# Nanobody variants against a GreA/GreB family elongation factor

The target is a GreA/GreB family elongation factor from Reinekea.

Target sequence: MNNPEITISSYDFDLISDLLDKMKSTEELEKLSAELDRANVVALKDLPGNIVAINSTVSFIIETTQKAFTYKLVTPKPKLEDGGLSIMSPIGSAIIGLSEGQTIEWPMSKGETVTVKITNVNHAERAQKLA

Starting nanobody, numbered sequentially along the chain: QVQLQESGGGLVQAGGSLRLSCAASGNINSLNVMGWYRQAPGKEREFVAGIEYGGSTLYADSVKGRFTISRDNAKNTVYLQMNSLKPEDTAVYYCAVGLIGLGELRKNPDYWGQGTQVTVSS

Modelled complex:
């Protein structure tokens, strides 16, 4: 199954686009760029609270193993804080703009594709930023 | 199949420097995270440093300011510049690669190298 349409704030769109402009293209980065090109872009204040966004805390499950993860999605920084997941990491680039309950097929390793499900999104830090 | 090829280990006097490298090849997501662990005799393997594709880094407290991790994304190669080496840095150093994220690399890497010996003499 192909990846679903993503919803992204104009703020996140600009941030990720700037990051991509600084990087040498790879197959994975071309896929992210294509997803951004077809994304539903909304103003930051209009972004639904259940959408994976930069500075949101995201919980997800790899369904085949039932392993669960919780990380705060962030941009690359000289030093990554504990509990942070960079948007430029393998899973971070795959989940941006997805909503709670959505699944994607994600190539994990050795040609294997696994299903990743977004189980929770928390925007506490983003909400404080808007206020 | 993913292969990790380490190099750069050896014997060095205290206060000296070494540079380790590890090239990843095979069928691997290019946005991987890469890093280093080490294991001294009789001790548990411990995280040393990691770097993600976008340049964010994470260091163990014991090596901050002395070790610098870097990567060449085009070559899928990670480097560890080790300066001001101390006898307690003596260990087998292992390349590690992860596919989830940098924080997970510190906990559960997906792939391991064979290790390269670093020995720091007094």

Every structure and change in binding we discuss is a prediction, not a measurement.

1. We begin by changing the binder's Glu52 to Asp, Ser56 to Asp and Glu104 to Tyr. Honestly, the prediction looks like a step backward. The original residues hydrogen-bond to target Ser86, the Lys77 backbone and Tyr71, respectively. Those bonds may suffer, but the variant has no reliable pose to inspect.

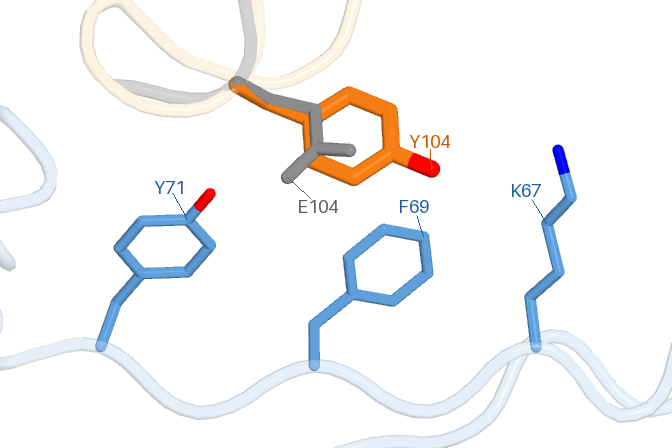
Glu104 to Tyr, overlaid on the earlier pose, with the old side chain gray, the new one orange, and target Lys67, Phe69 and Tyr71 blue. Here and below, any dashes link polar atoms that lie close in one sampled model; the text follows the consensus of the predictions, so the two can differ.

2. Changing Gly54 to Glu and Asp110 to Ser hurts predicted binding badly. Gly54 grazes target Met23, Pro76 and Met88, while Asp110 grazes target Met108. A charge may be unwelcome in the nonpolar surroundings of position 54, though we have no trustworthy structure and cannot separate the changes.

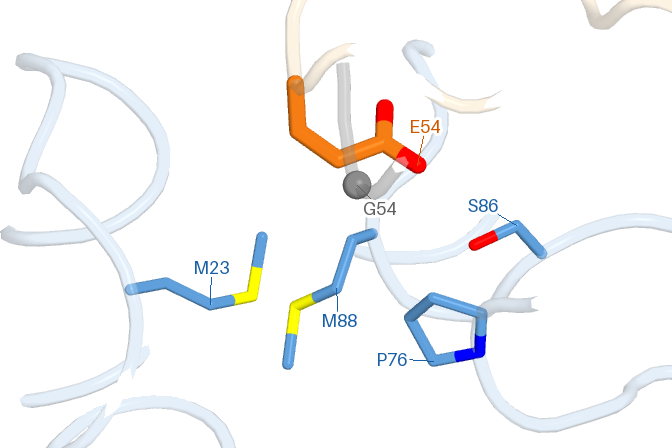
Gly54 to Glu, near target Met23, Pro76 and Met88.

3. Our model estimates that Thr57 to Met boosts binding. In CDR2, threonine pairs its backbone with target Pro78 and Leu80 and adds a side-chain bond to the Pro78 backbone. Methionine keeps the Pro78 pairing and rests against that proline, which suggests that nonpolar contact serves better here than a hydroxyl. This variant becomes the incumbent, the design we build on.

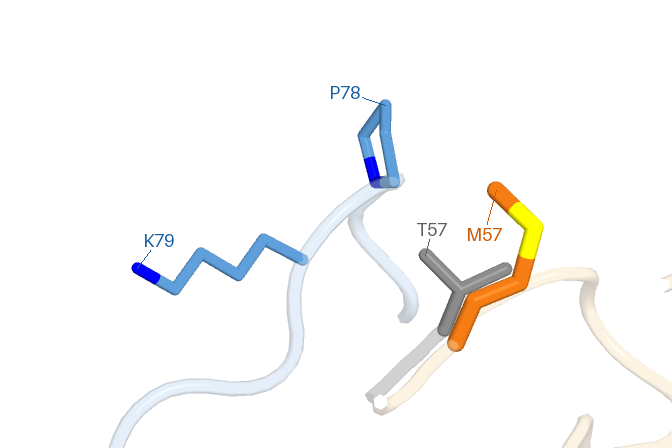
Thr57 to Met, beside target Pro78 and Lys79.

4. Together, Ser30 to Asn, Tyr53 to His and Glu104 to Asp weaken computed binding. Position 30 loses side-chain hydrogen bonds to target Thr26 and Glu28. Tyr53 reaches target Met23, Lys24, Thr26 and Leu29, whereas histidine retains only Met23. The shorter Asp104 loses the side-chain bond to target Tyr71. Any of these losses could matter.

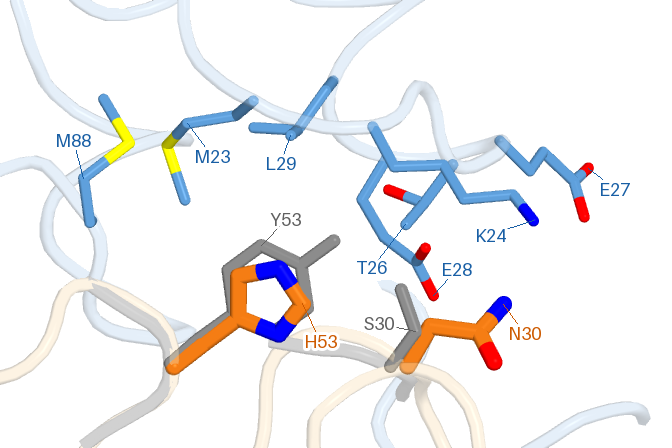
Tyr53 to His and Ser30 to Asn, near target Met23, Thr26 and Glu28.

5. With Asn27 to Glu and Glu52 to Arg, the prediction looks like a big step backward. In the incumbent, Asn27 touches target Lys110 and Glu52 hydrogen-bonds to target Ser86. A long, positive arginine may not fit there, but no dependable pose emerges to confirm it.

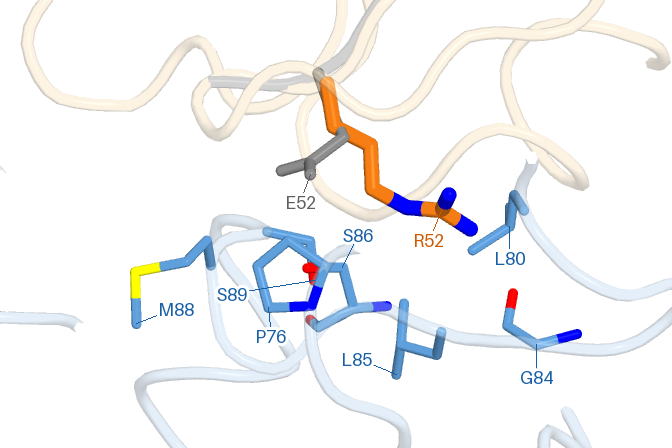
Glu52 to Arg, overlaid on the earlier pose near target Leu80 and Ser86.

6. Changing Leu31 to Arg, Ser56 to Asn and Leu102 to Pro greatly hurts modelled binding. Leu31 lies against target Glu28 and Leu29, and the other two touch target Leu80. The variant cannot be placed with confidence. Arginine may disturb a nonpolar contact, and proline may distort CDR3.

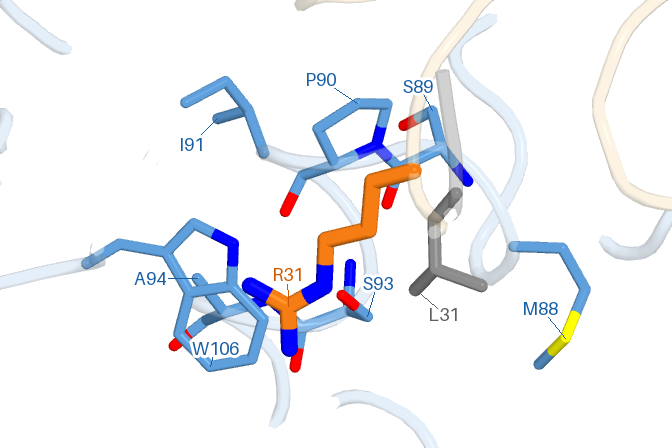
Leu31 to Arg, overlaid on the earlier pose near target Met88, Pro90 and Trp106.

7. We estimate that Asn27 to Asp with Ile100 to Tyr diminishes binding. Asp27 gains a bond to the target's Lys110 backbone, and Tyr100 adds target Trp106 to existing contacts with Phe69 and Ile91. However, binder Asn29 and Glu104 each lose a hydrogen bond, to target Met108 and Tyr71 respectively, perhaps outweighing those gains.

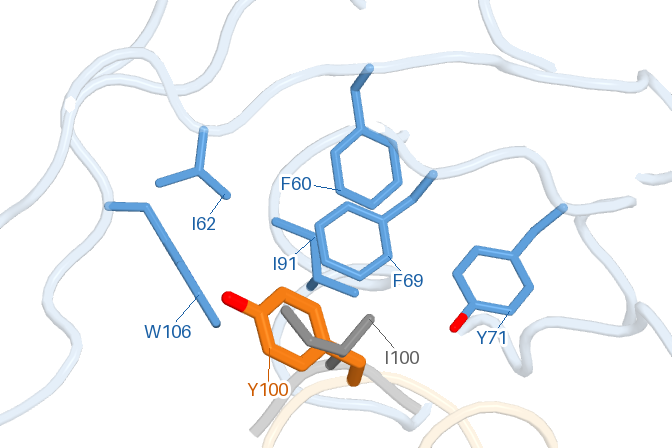
Ile100 to Tyr, among target Phe69, Ile91 and Trp106.

8. Asn29 to Ser with Leu58 to Gln strengthens predicted binding. Position 29 trades a backbone bond with target Met108 for a hydrogen bond to target Glu28. Gln58 preserves the contact with target Leu80, and its amide adds a bond to that residue's backbone. Either change could be responsible. Although binder Ser30 loses hydrogen bonds, both changes carry forward.

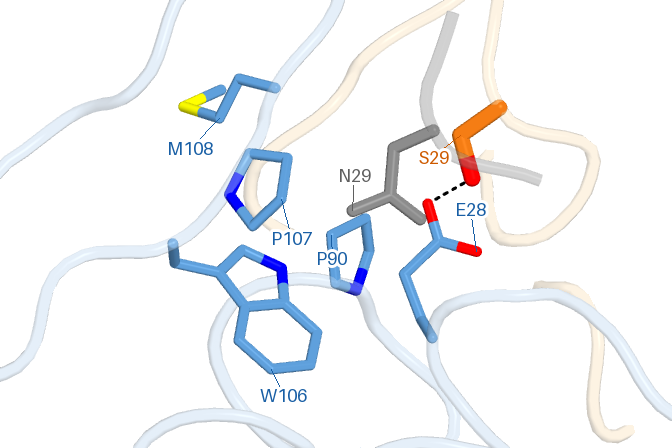
Asn29 to Ser, near target Glu28 and Met108.

9. Honestly, the Gly54 to Phe variant looks like a large step backward in the model. The ring meets target Met23, Leu29 and Met88, a seemingly good hydrophobic match. But binder Leu31 loses target Met88 and Ser89, and binder Glu52 loses its packing against target Ser86. In this setting, the bulk may unseat other contacts.

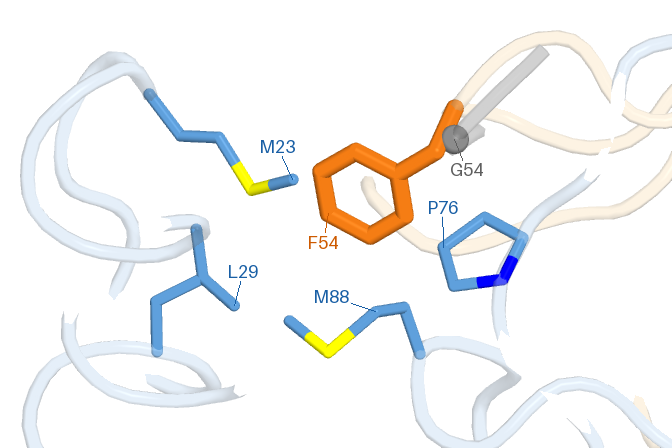
Gly54 to Phe, among target Met23, Leu29 and Met88.

10. Changing Glu52 to Tyr, Leu99 to Val and Leu102 to Met severely hurts predicted binding. The incumbent's residues contact target Ser86, Met108 and Leu80, respectively, and the variant finds no convincing pose. Replacing Glu52 again accompanies a loss, though never as the only change.

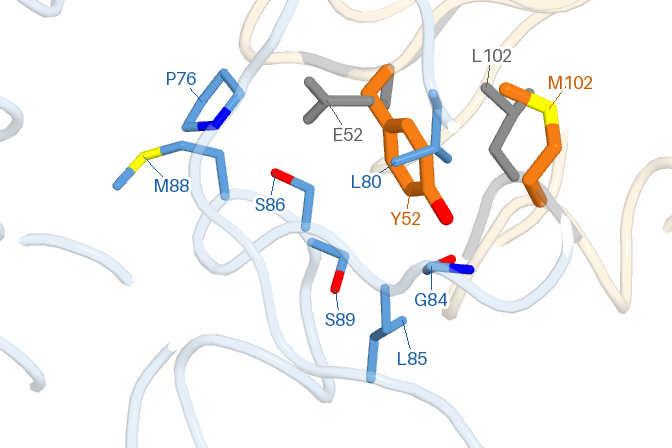
Glu52 to Tyr and Leu102 to Met, overlaid on the earlier pose near target Leu80 and Ser86.

11. Our model estimates that Ser29 to Thr with Leu31 to Val diminishes binding. Thr29 loses the hydrogen bond to target Glu28. Leu31 spans target Glu28, Leu29 and Met88 through Pro90, while valine only brushes Pro90. The pose shifts, perhaps because these beta-branched residues cannot reproduce the fit of CDR1.

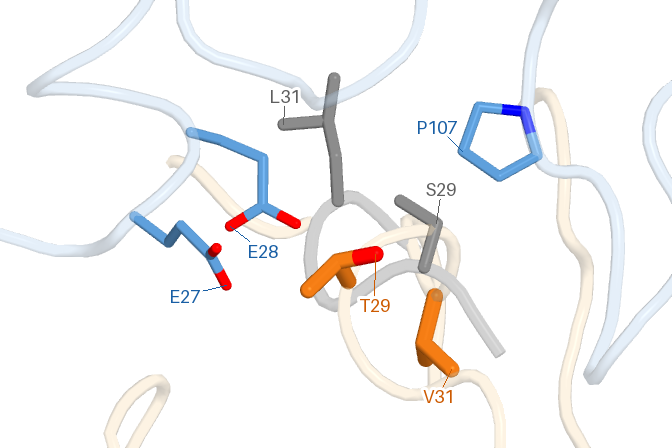
Leu31 to Val and Ser29 to Thr, with the old binder overlaid on the new pose, near target Glu27, Glu28 and Pro107.

12. Ile100 to Val weakens computed binding to the target. Isoleucine touches target Phe69 and Ile91, whereas valine, one carbon smaller, keeps only Ile91. Reaching that aromatic ring appears to matter.

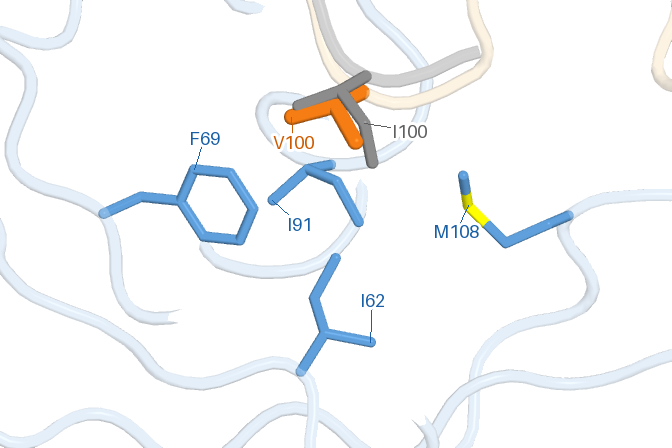
Ile100 to Val, beside target Phe69 and Ile91.

13. With Gly54 to Phe, Met57 to Tyr and Leu99 to Tyr, the prediction looks like an improvement. Phe54 again meets target Met23, Leu29 and Met88. Tyr57 keeps the backbone pairing and extends its packing from target Pro78 to Lys79, while Tyr99 adds target Ser109 to Met108. The pose shifts: binder Ser29 and Leu31 lose contacts with target Glu28, and binder Ser30 bonds to the backbone of target Pro107 and Met108. This rearrangement may accommodate a phenylalanine that is costly alone. All three changes enter the incumbent.

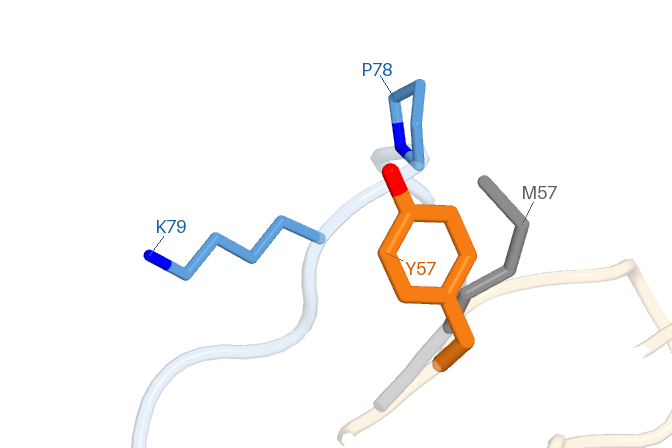
Met57 to Tyr, beside target Pro78 and Lys79.

14. The Ile100 to Phe change sharply hurts predicted binding. Isoleucine now sits against target Phe60, Phe69, Tyr71 and Trp106, and phenylalanine adds Ile62, Ile91 and Met108. Yet binder Asn27 and Ser30 lose hydrogen bonds to target Ser109 and Met108. The larger ring may fill this site at the expense of CDR1.

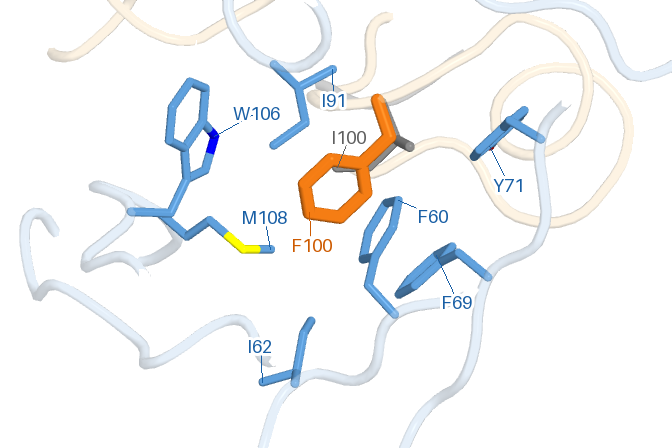
Ile100 to Phe, among target Phe60, Phe69, Tyr71 and Trp106.

15. We estimate that Ser29 to Asn with Tyr57 to Thr greatly diminishes binding. Asn29 gains a bond to the target's Pro107 backbone, but the pose shifts and binder Ser30 loses its bonds to that stretch. Thr57 keeps the backbone pairing while giving up packing against target Pro78 and Lys79. That fits the earlier preference for a larger residue, although either change may contribute.

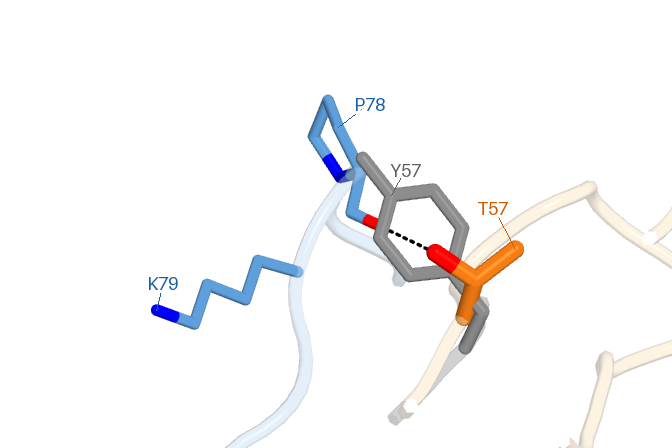
Tyr57 to Thr, beside target Pro78 and Lys79.

16. Gly101 to Phe weakens modelled binding drastically. Glycine's backbone hydrogen-bonds to target Tyr71. Phenylalanine exchanges that bond for contacts with target Phe60, Phe69, Tyr71, Leu85 and Ile91. The binder moves, and its Asn27 and Ser30 lose hydrogen bonds, suggesting that the ring fits only by displacing other contacts.

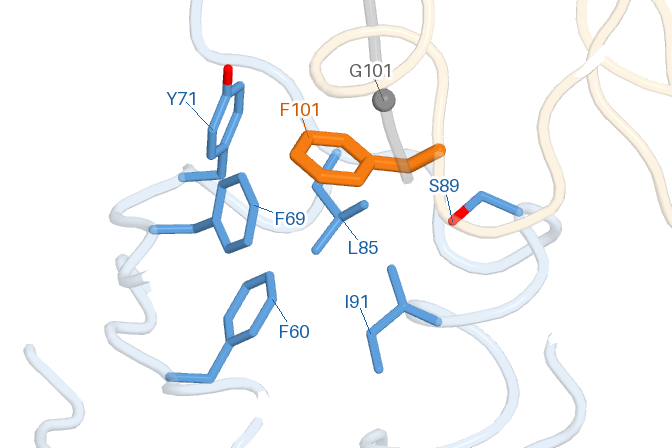
Gly101 to Phe, among target Phe60, Phe69, Tyr71 and Leu85.

The best design is variant 13, predicted to bind far better than the start, with a confidently modelled interface. Relative to the start, it carries Asn29 to Ser, Gly54 to Phe, Thr57 to Tyr, Leu58 to Gln and Leu99 to Tyr.

Final sequence: QVQLQESGGGLVQAGGSLRLSCAASGNISSLNVMGWYRQAPGKEREFVAGIEYFGSYQYADSVKGRFTISRDNAKNTVYLQMNSLKPEDTAVYYCAVGYIGLGELRKNPDYWGQGTQVTVSS

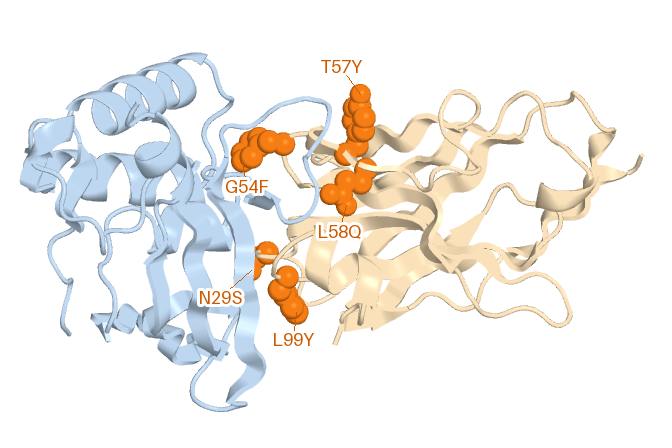
The final complex, with the target pale blue, the binder pale orange and side chains that differ from the start as orange spheres.

So what does this target want? In CDR2, the predictions favor backbone pairing with target Pro78 and Leu80, supported by a large packing side chain, Met or Tyr, at binder position 57. The best design surrounds it with hydrogen-bonding Glu52, Ser56 and Gln58. Its Phe54 covers target Met23, Leu29 and Met88, but is favored only alongside binder Tyr57 and Tyr99.

In CDR3, the predictions favor a medium-sized aliphatic Ile100 against the target's aromatic cluster, and Gly101 with its backbone bonded to target Tyr71, which binder Glu104 also contacts. Binder Tyr99 and the small, polar Asn27 and Ser30 hold the target stretch from Pro107 to Lys110.

The predictions disfavor shrinking position 100 or placing phenylalanine at 100 or 101. Less certainly, since these changes are never isolated, they disfavor replacing the binder's Leu31 or Glu52. Above all, they caution against gaining hydrophobic contact at one position by pulling the rest of the interface out of place.